# Mutating a minibinder against a cytochrome b5 domain protein

The target was a cytochrome b5 heme-binding domain-containing protein from Aspergillaceae.

Target sequence: MPTPNNNLDPPRYDPISFEELTQSDGSHPNRPILVAIKGVVFDVSSNPAFAPGGCYHVFAGKDASHAMACSSRNPKDCTAECHDIGDAEQTILDEWFECYRRKYNIVGTVMEGDQDEREDADTEDIF

Starting binder: MKKLTKKQYKILKKAYKLSDSFSEDGLNLAYWIREYEKEGGKLLVTDNELDFVMSIANRIIAEN

Co-folded model of the target and the binder:
Amino acid sequence: MPTPNNNLDPPRYDPISFEELTQSDGSHPNRPILVAIKGVVFDVSSNPAFAPGGCYHVFAGKDASHAMACSSRNPKDCTAECHDIGDAEQTILDEWFECYRRKYNIVGTVMEGDQDEREDADTEDIF
Amino acid sequence: MKKLTKKQYKILKKAYKLSDSFSEDGLNLAYWIREYEKEGGKLLVTDNELDFVMSIANRIIAEN
């Protein structure tokens, strides 16, 4: 089995706004690429698969919790909402989380409530 | 939908053994290996899912 990355920084749990997360999607060369899982934000910049054109780029700048739980690469499944997953999907999500906790720096937590204020319905298809 | 074949399953297991870290690729390989075994070798997958996981496996094998 592979070993964990022993060069990780101490975790940071500073709040990160949803806007900062979504801007950190690999489209800005001076920003890290960030992925949120279970409310925790990871810096995945070291892995080129998250850059534009990469096979995991769909997760870049997003909360990937629901998508990872469901083994989905559909952008519409990249949400924090996981109330509809079963025990098997929760186990898969926890495996993704533990993998990331051992591999990537934790750089913050998703700021609660910033993205949940009432939204106009006609803006849902931006991504 | 396509059946994940026994030949493809063996390729997935070879790639998983060669994966060198806990990684997104390793998690994807492990998921489909477990699904194949759980279904007794009769697992159906979408074309998109099969193409994705086989591309991961073939890349890992080619790099090693």

All structures and binding changes described here were computed predictions, not measurements.

## Trial 1: Y31F

The verdict on Y31F was greatly improved predicted binding. In binder helix 2, Tyr31 had rested against target Ser71 and Ile92. The pose shifted, and Phe31 settled among target Tyr56, Phe59, Ser71, Ser72, Arg73 and Trp96. Seating the ring in this largely aromatic pocket probably helped. This variant became the template, the design on which further mutations were made.

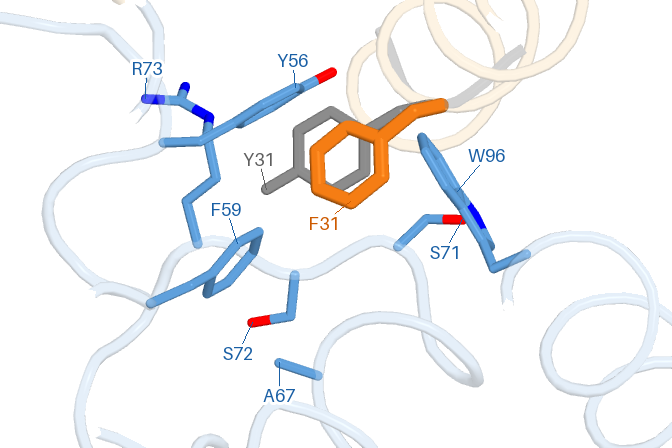
Y31F near target Tyr56, Phe59 and Trp96, with the old binder overlaid on the new pose, the old side chain gray, the new orange and target residues blue. These views use one predicted model apiece and draw its polar contacts as dashes; a bond that most other predictions lack is treated as absent in the text.

## Trial 2: F22K and N28D

With F22K and N28D, predicted affinity was gained. Binder loop residue 22 only grazed the target before and after, while Asp28 in helix 2 kept asparagine's hydrogen bond to target Tyr56. The contacts did not explain the gain or single out either mutation. Both entered the template.

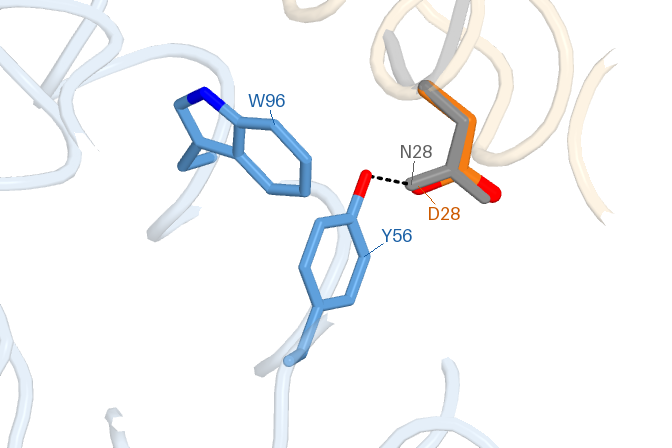
N28D beside target Tyr56 and Trp96.

## Trial 3: D28E and F31S

Given D28E and F31S, predicted binding dropped. Binder Glu28 still hydrogen-bonded to target Tyr56 and added a salt bridge to target Arg73, but the small, polar Ser31 merely brushed target Ser71. Emptying the aromatic pocket was a plausible cause, although the mutations were not tested separately. Neither was kept.

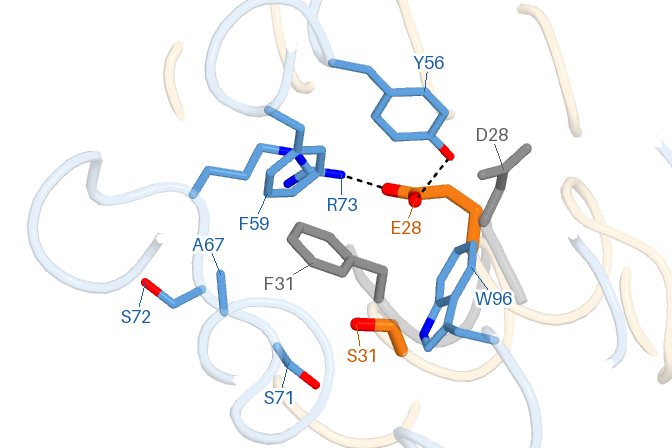
F31S and D28E with target Tyr56, Phe59, Arg73 and Trp96.

## Trial 4: E35D

E35D basically left predicted binding as it was. In binder helix 2, the shorter Asp35 kept the salt bridge to target Arg73 but no longer lay against that residue, apparently at little cost. The template retained Glu35.

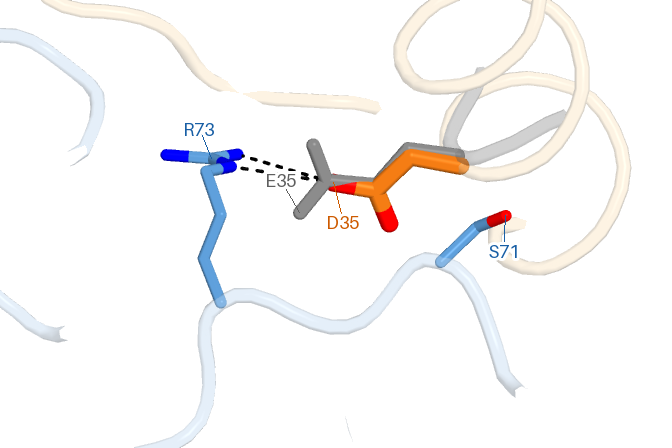
E35D near target Ser71 and Arg73.

## Trial 5: F31L

Variant F31L roughly matched the template in predicted affinity. Binder Leu31 touched target Ser71, Arg73 and Trp96, giving up the ring's contacts with Tyr56, Phe59 and Ser72. A sizeable aliphatic side chain thus seemed adequate for the pocket. Phe31 stayed.

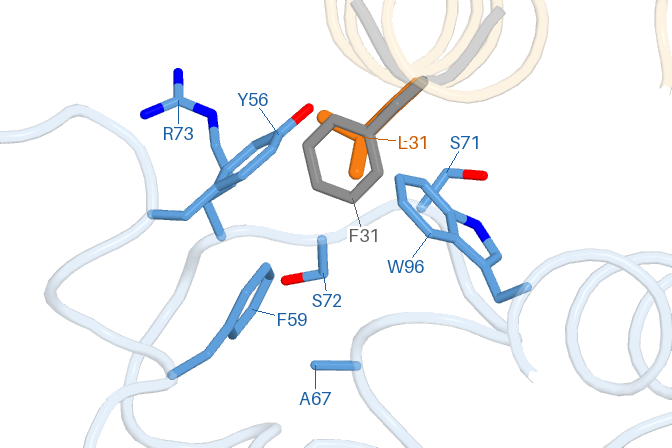
F31L among target Tyr56, Phe59, Ser71 and Trp96.

## Trial 6: E24D and F52Y

For E24D with F52Y, the prediction was a severely impaired binder. In helix 2, binder Glu24 had formed a salt bridge with target Lys103 and a hydrogen bond with Tyr104; the shorter Asp24 lost both and paired with target Arg102. In helix 3, binder Tyr52 lost phenylalanine's contact with target Ala49. Either mutation could have been responsible, and both were discarded.

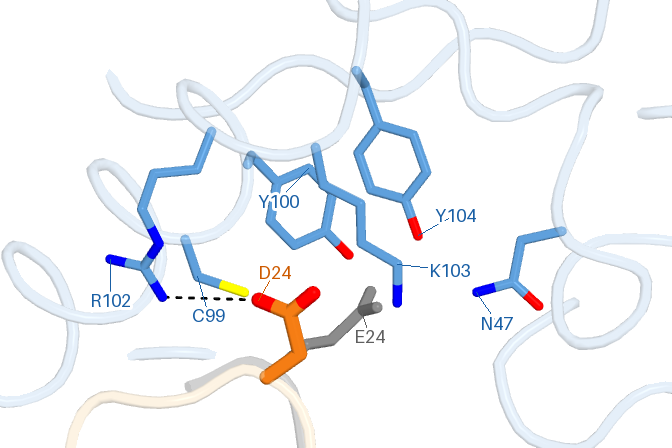
E24D near target Arg102, Lys103 and Tyr104.

## Trial 7: R34Y

As a result of R34Y, predicted affinity was neither gained nor lost. Tyrosine, like arginine, reached from binder helix 2 to target Ser71 and Ile92, suggesting that this contact did not depend on charge. The template kept Arg34.

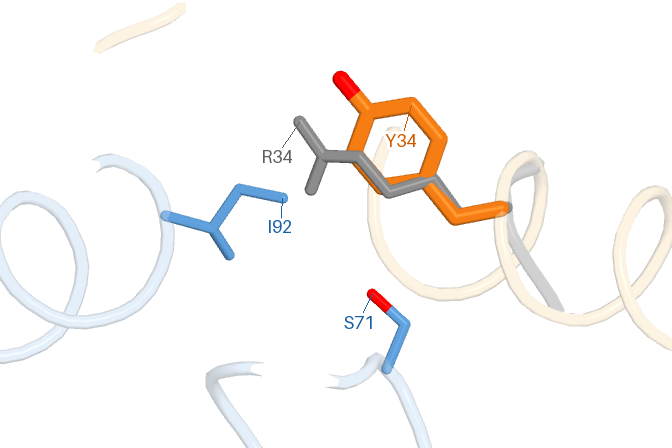
R34Y beside target Ser71 and Ile92.

## Trial 8: L27I

Modelled binding stayed level with L27I. Both isomers at this helix 2 position nestled against target Glu95, Trp96 and Cys99, so the patch appeared to tolerate different branching in a nonpolar side chain of equal size. Binder Leu27 remained.

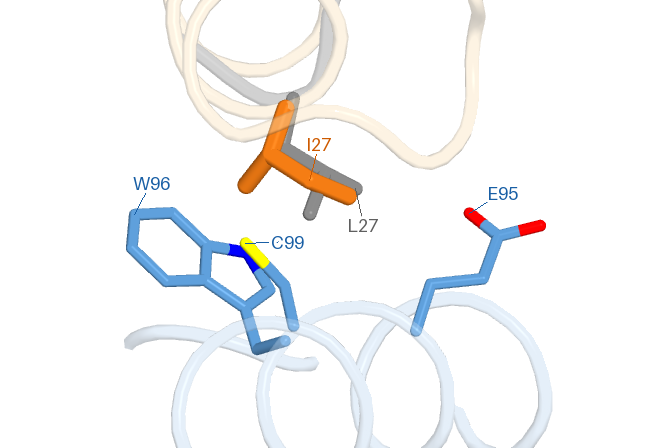
L27I against target Glu95, Trp96 and Cys99.

## Trial 9: L44A and F52R

What L44A and F52R did was reduce predicted binding. Binder loop residue 44 only skimmed target Arg73 in either form. Binder Phe52 had fitted against target Ala49, Cys55 and Tyr56, whereas Arg52 made only glancing contacts. A charged side chain probably suited that largely nonpolar patch poorly, though L44A may have contributed. Neither was carried forward.

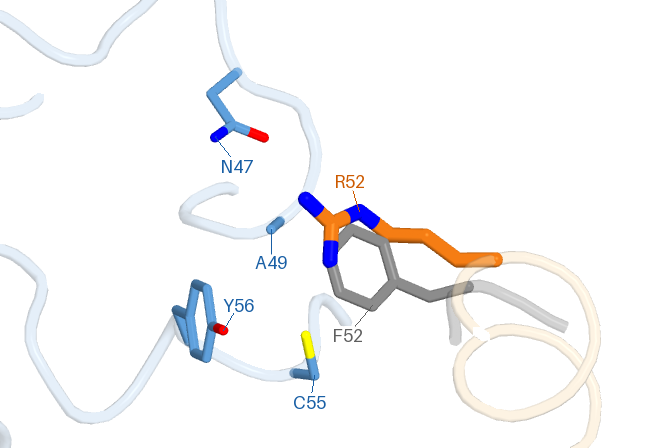
F52R near target Asn47, Ala49, Cys55 and Tyr56.

## Trial 10: L27F and E35R

The variant carrying L27F and E35R had far lower predicted affinity than the template. Binder Phe27 kept leucine's partners. Binder Arg35 traded glutamate's salt bridge with target Arg73 for a hydrogen bond to the backbone of target Ser71. Repulsion between the arginines or crowding by the larger ring could have explained the loss. The template was unchanged.

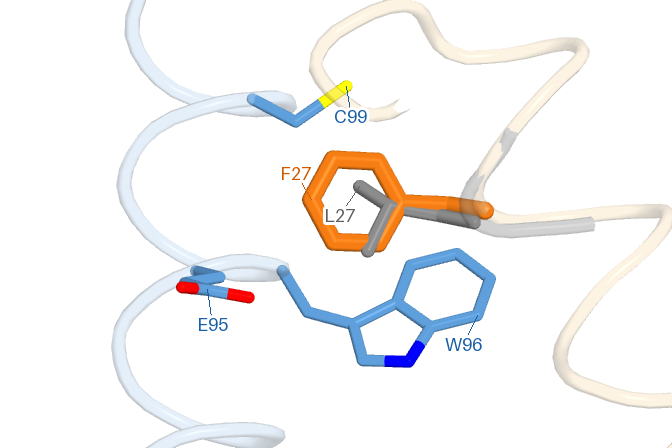
L27F against target Glu95, Trp96 and Cys99.

## Trial 11: E35M

The computed verdict on E35M was an improved binder. Met35 lay against target Arg73 without glutamate's salt bridge. That arginine lost contact with binder Phe31, but gained packing from binder Glu49 and a backbone hydrogen bond from binder Leu44. A flexible, nonpolar neighbor may have let it settle more favorably. E35M joined the template.

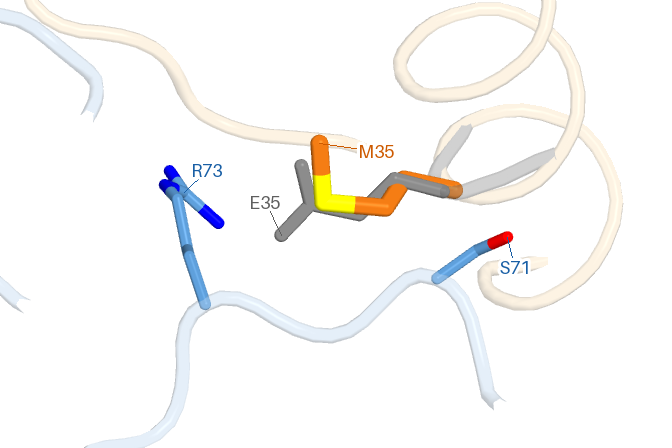
E35M near target Ser71 and Arg73.

## Trial 12: V45I and E49D

V45I and E49D together brought neither gain nor loss in predicted affinity. Binder loop residue 45 stayed at the fringe of target Arg73. In helix 3, binder Asp49 kept the salt bridge to that arginine but lost glutamate's packing against it and target Cys55, suggesting that this packing was dispensable. Neither mutation was adopted.

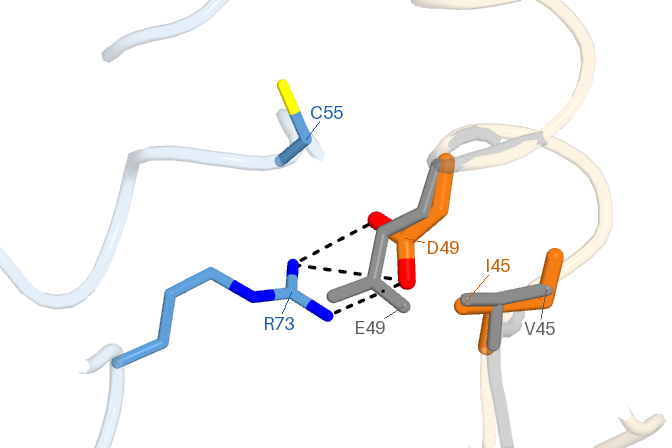
E49D and V45I with target Cys55 and Arg73.

## Trial 13: K38S

Given K38S, expected binding held level. Lys38 in binder helix 2 had hydrogen-bonded to the backbone of target Cys70, while Ser38 found no lasting partner. That bond apparently contributed little. The template kept lysine.

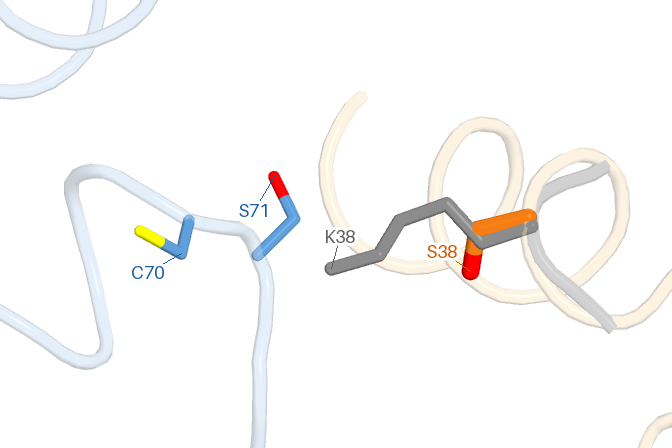
K38S near target Cys70 and Ser71.

## Trial 14: E24V

The effect of E24V was to reduce predicted binding. Binder Val24 still touched target Cys99 and Lys103, but could not form the salt bridge to Lys103 or the hydrogen bond to target Tyr104. Because this mutation came alone, it suggested that those polar contacts mattered. Glu24 stayed.

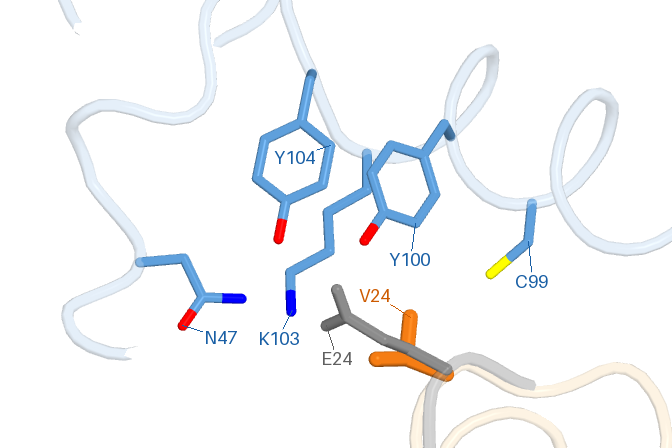
E24V beside target Cys99, Lys103 and Tyr104.

## Trial 15: W32Y

Variant W32Y about equalled the template in computed affinity. Trp32 in binder helix 2 had contacted target Cys55, Tyr56 and Arg73, with a hydrogen bond to Tyr56; Tyr32 only grazed Cys55. The contacts did not explain why this cost so little. Trp32 was retained.

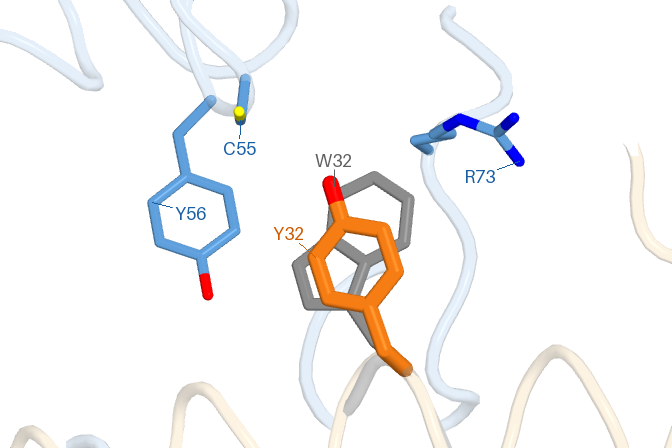
W32Y with target Cys55, Tyr56 and Arg73.

## Trial 16: F52V

For F52V, the predicted verdict was an impaired binder. Val52 touched target Cys55 but no longer Ala49 or Tyr56, and binder Trp32 also lost its hold on target Tyr56. Valine was nonpolar but probably too small to span the patch. The template kept Phe52.

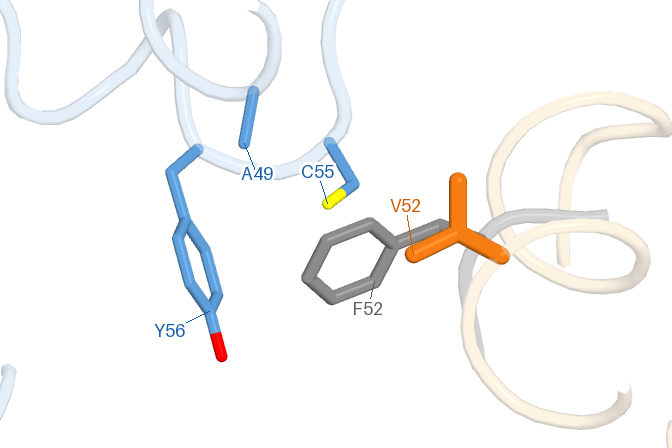
F52V near target Ala49, Cys55 and Tyr56.

## Trial 17: F31Y

With F31Y, predicted affinity was neither gained nor lost. Binder Tyr31 kept phenylalanine's pocket contacts and added hydrogen bonds to the backbones of target Ser72 and Arg73. Reversing the first mutation thus did not undo its benefit. Perhaps that gain had come from the shift in pose, which this later template could hold with either ring. Phe31 remained.

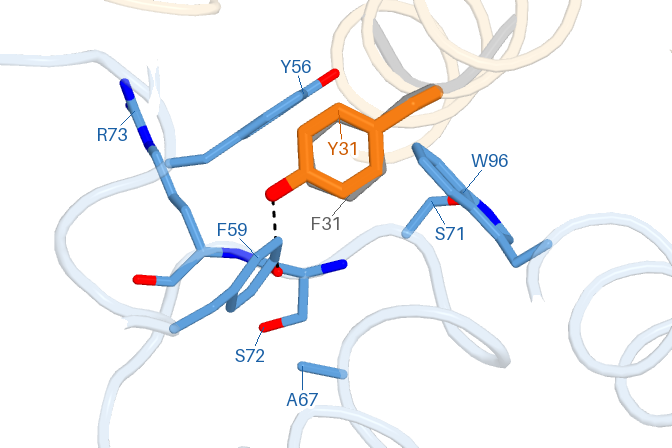
F31Y among target Tyr56, Phe59, Ser72, Arg73 and Trp96.

## Trial 18: K38H and E49D

Predicted binding, given K38H and E49D, stayed level. Binder His38 lost lysine's hydrogen bond to the backbone of target Cys70, and binder Asp49 again kept only the salt bridge to target Arg73. This agreed with the earlier tolerance at both positions. Neither mutation was kept.

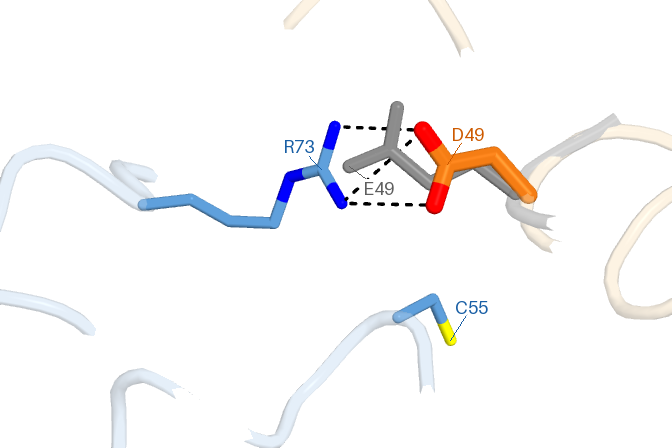
E49D beside target Cys55 and Arg73.

## What the predictions favored

The best design was the template from trial 11, carrying F22K, N28D, Y31F and E35M. Its predicted binding was far better than that of the starting binder, and its interface was modelled with confidence.

Final binder: MKKLTKKQYKILKKAYKLSDSKSEDGLDLAFWIRMYEKEGGKLLVTDNELDFVMSIANRIIAEN

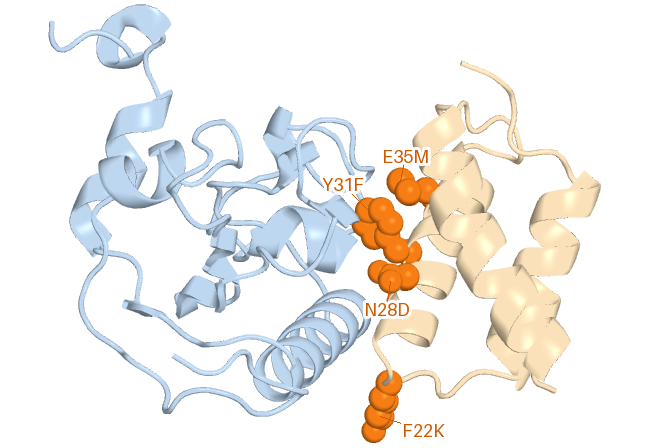
The final complex, with the target pale blue, the binder pale orange and side chains differing from the start as orange spheres.

The predictions favored a bulky, mostly nonpolar side chain at binder position 31, in the pocket lined by target Tyr56, Phe59 and Trp96. Once the pose was established, phenylalanine, leucine and tyrosine all served. They also favored binder Phe52 across target Ala49, Cys55 and Tyr56, binder Glu24 reaching target Lys103 and Tyr104, and methionine over an acid at binder position 35, beside target Arg73. Leucine or isoleucine suited binder position 27, and binder Lys22 and Asp28 were favored as a pair. Binder positions 32, 34, 38, 45 and 49 tolerated the substitutions tried.

The clearest choices to avoid were valine at binder position 24 or 52. Binder Asp24, Phe27, Glu28, Ser31, Arg35, Ala44, Tyr52 and Arg52 also warranted caution, though each appeared only within a pair of mutations that lowered predicted binding.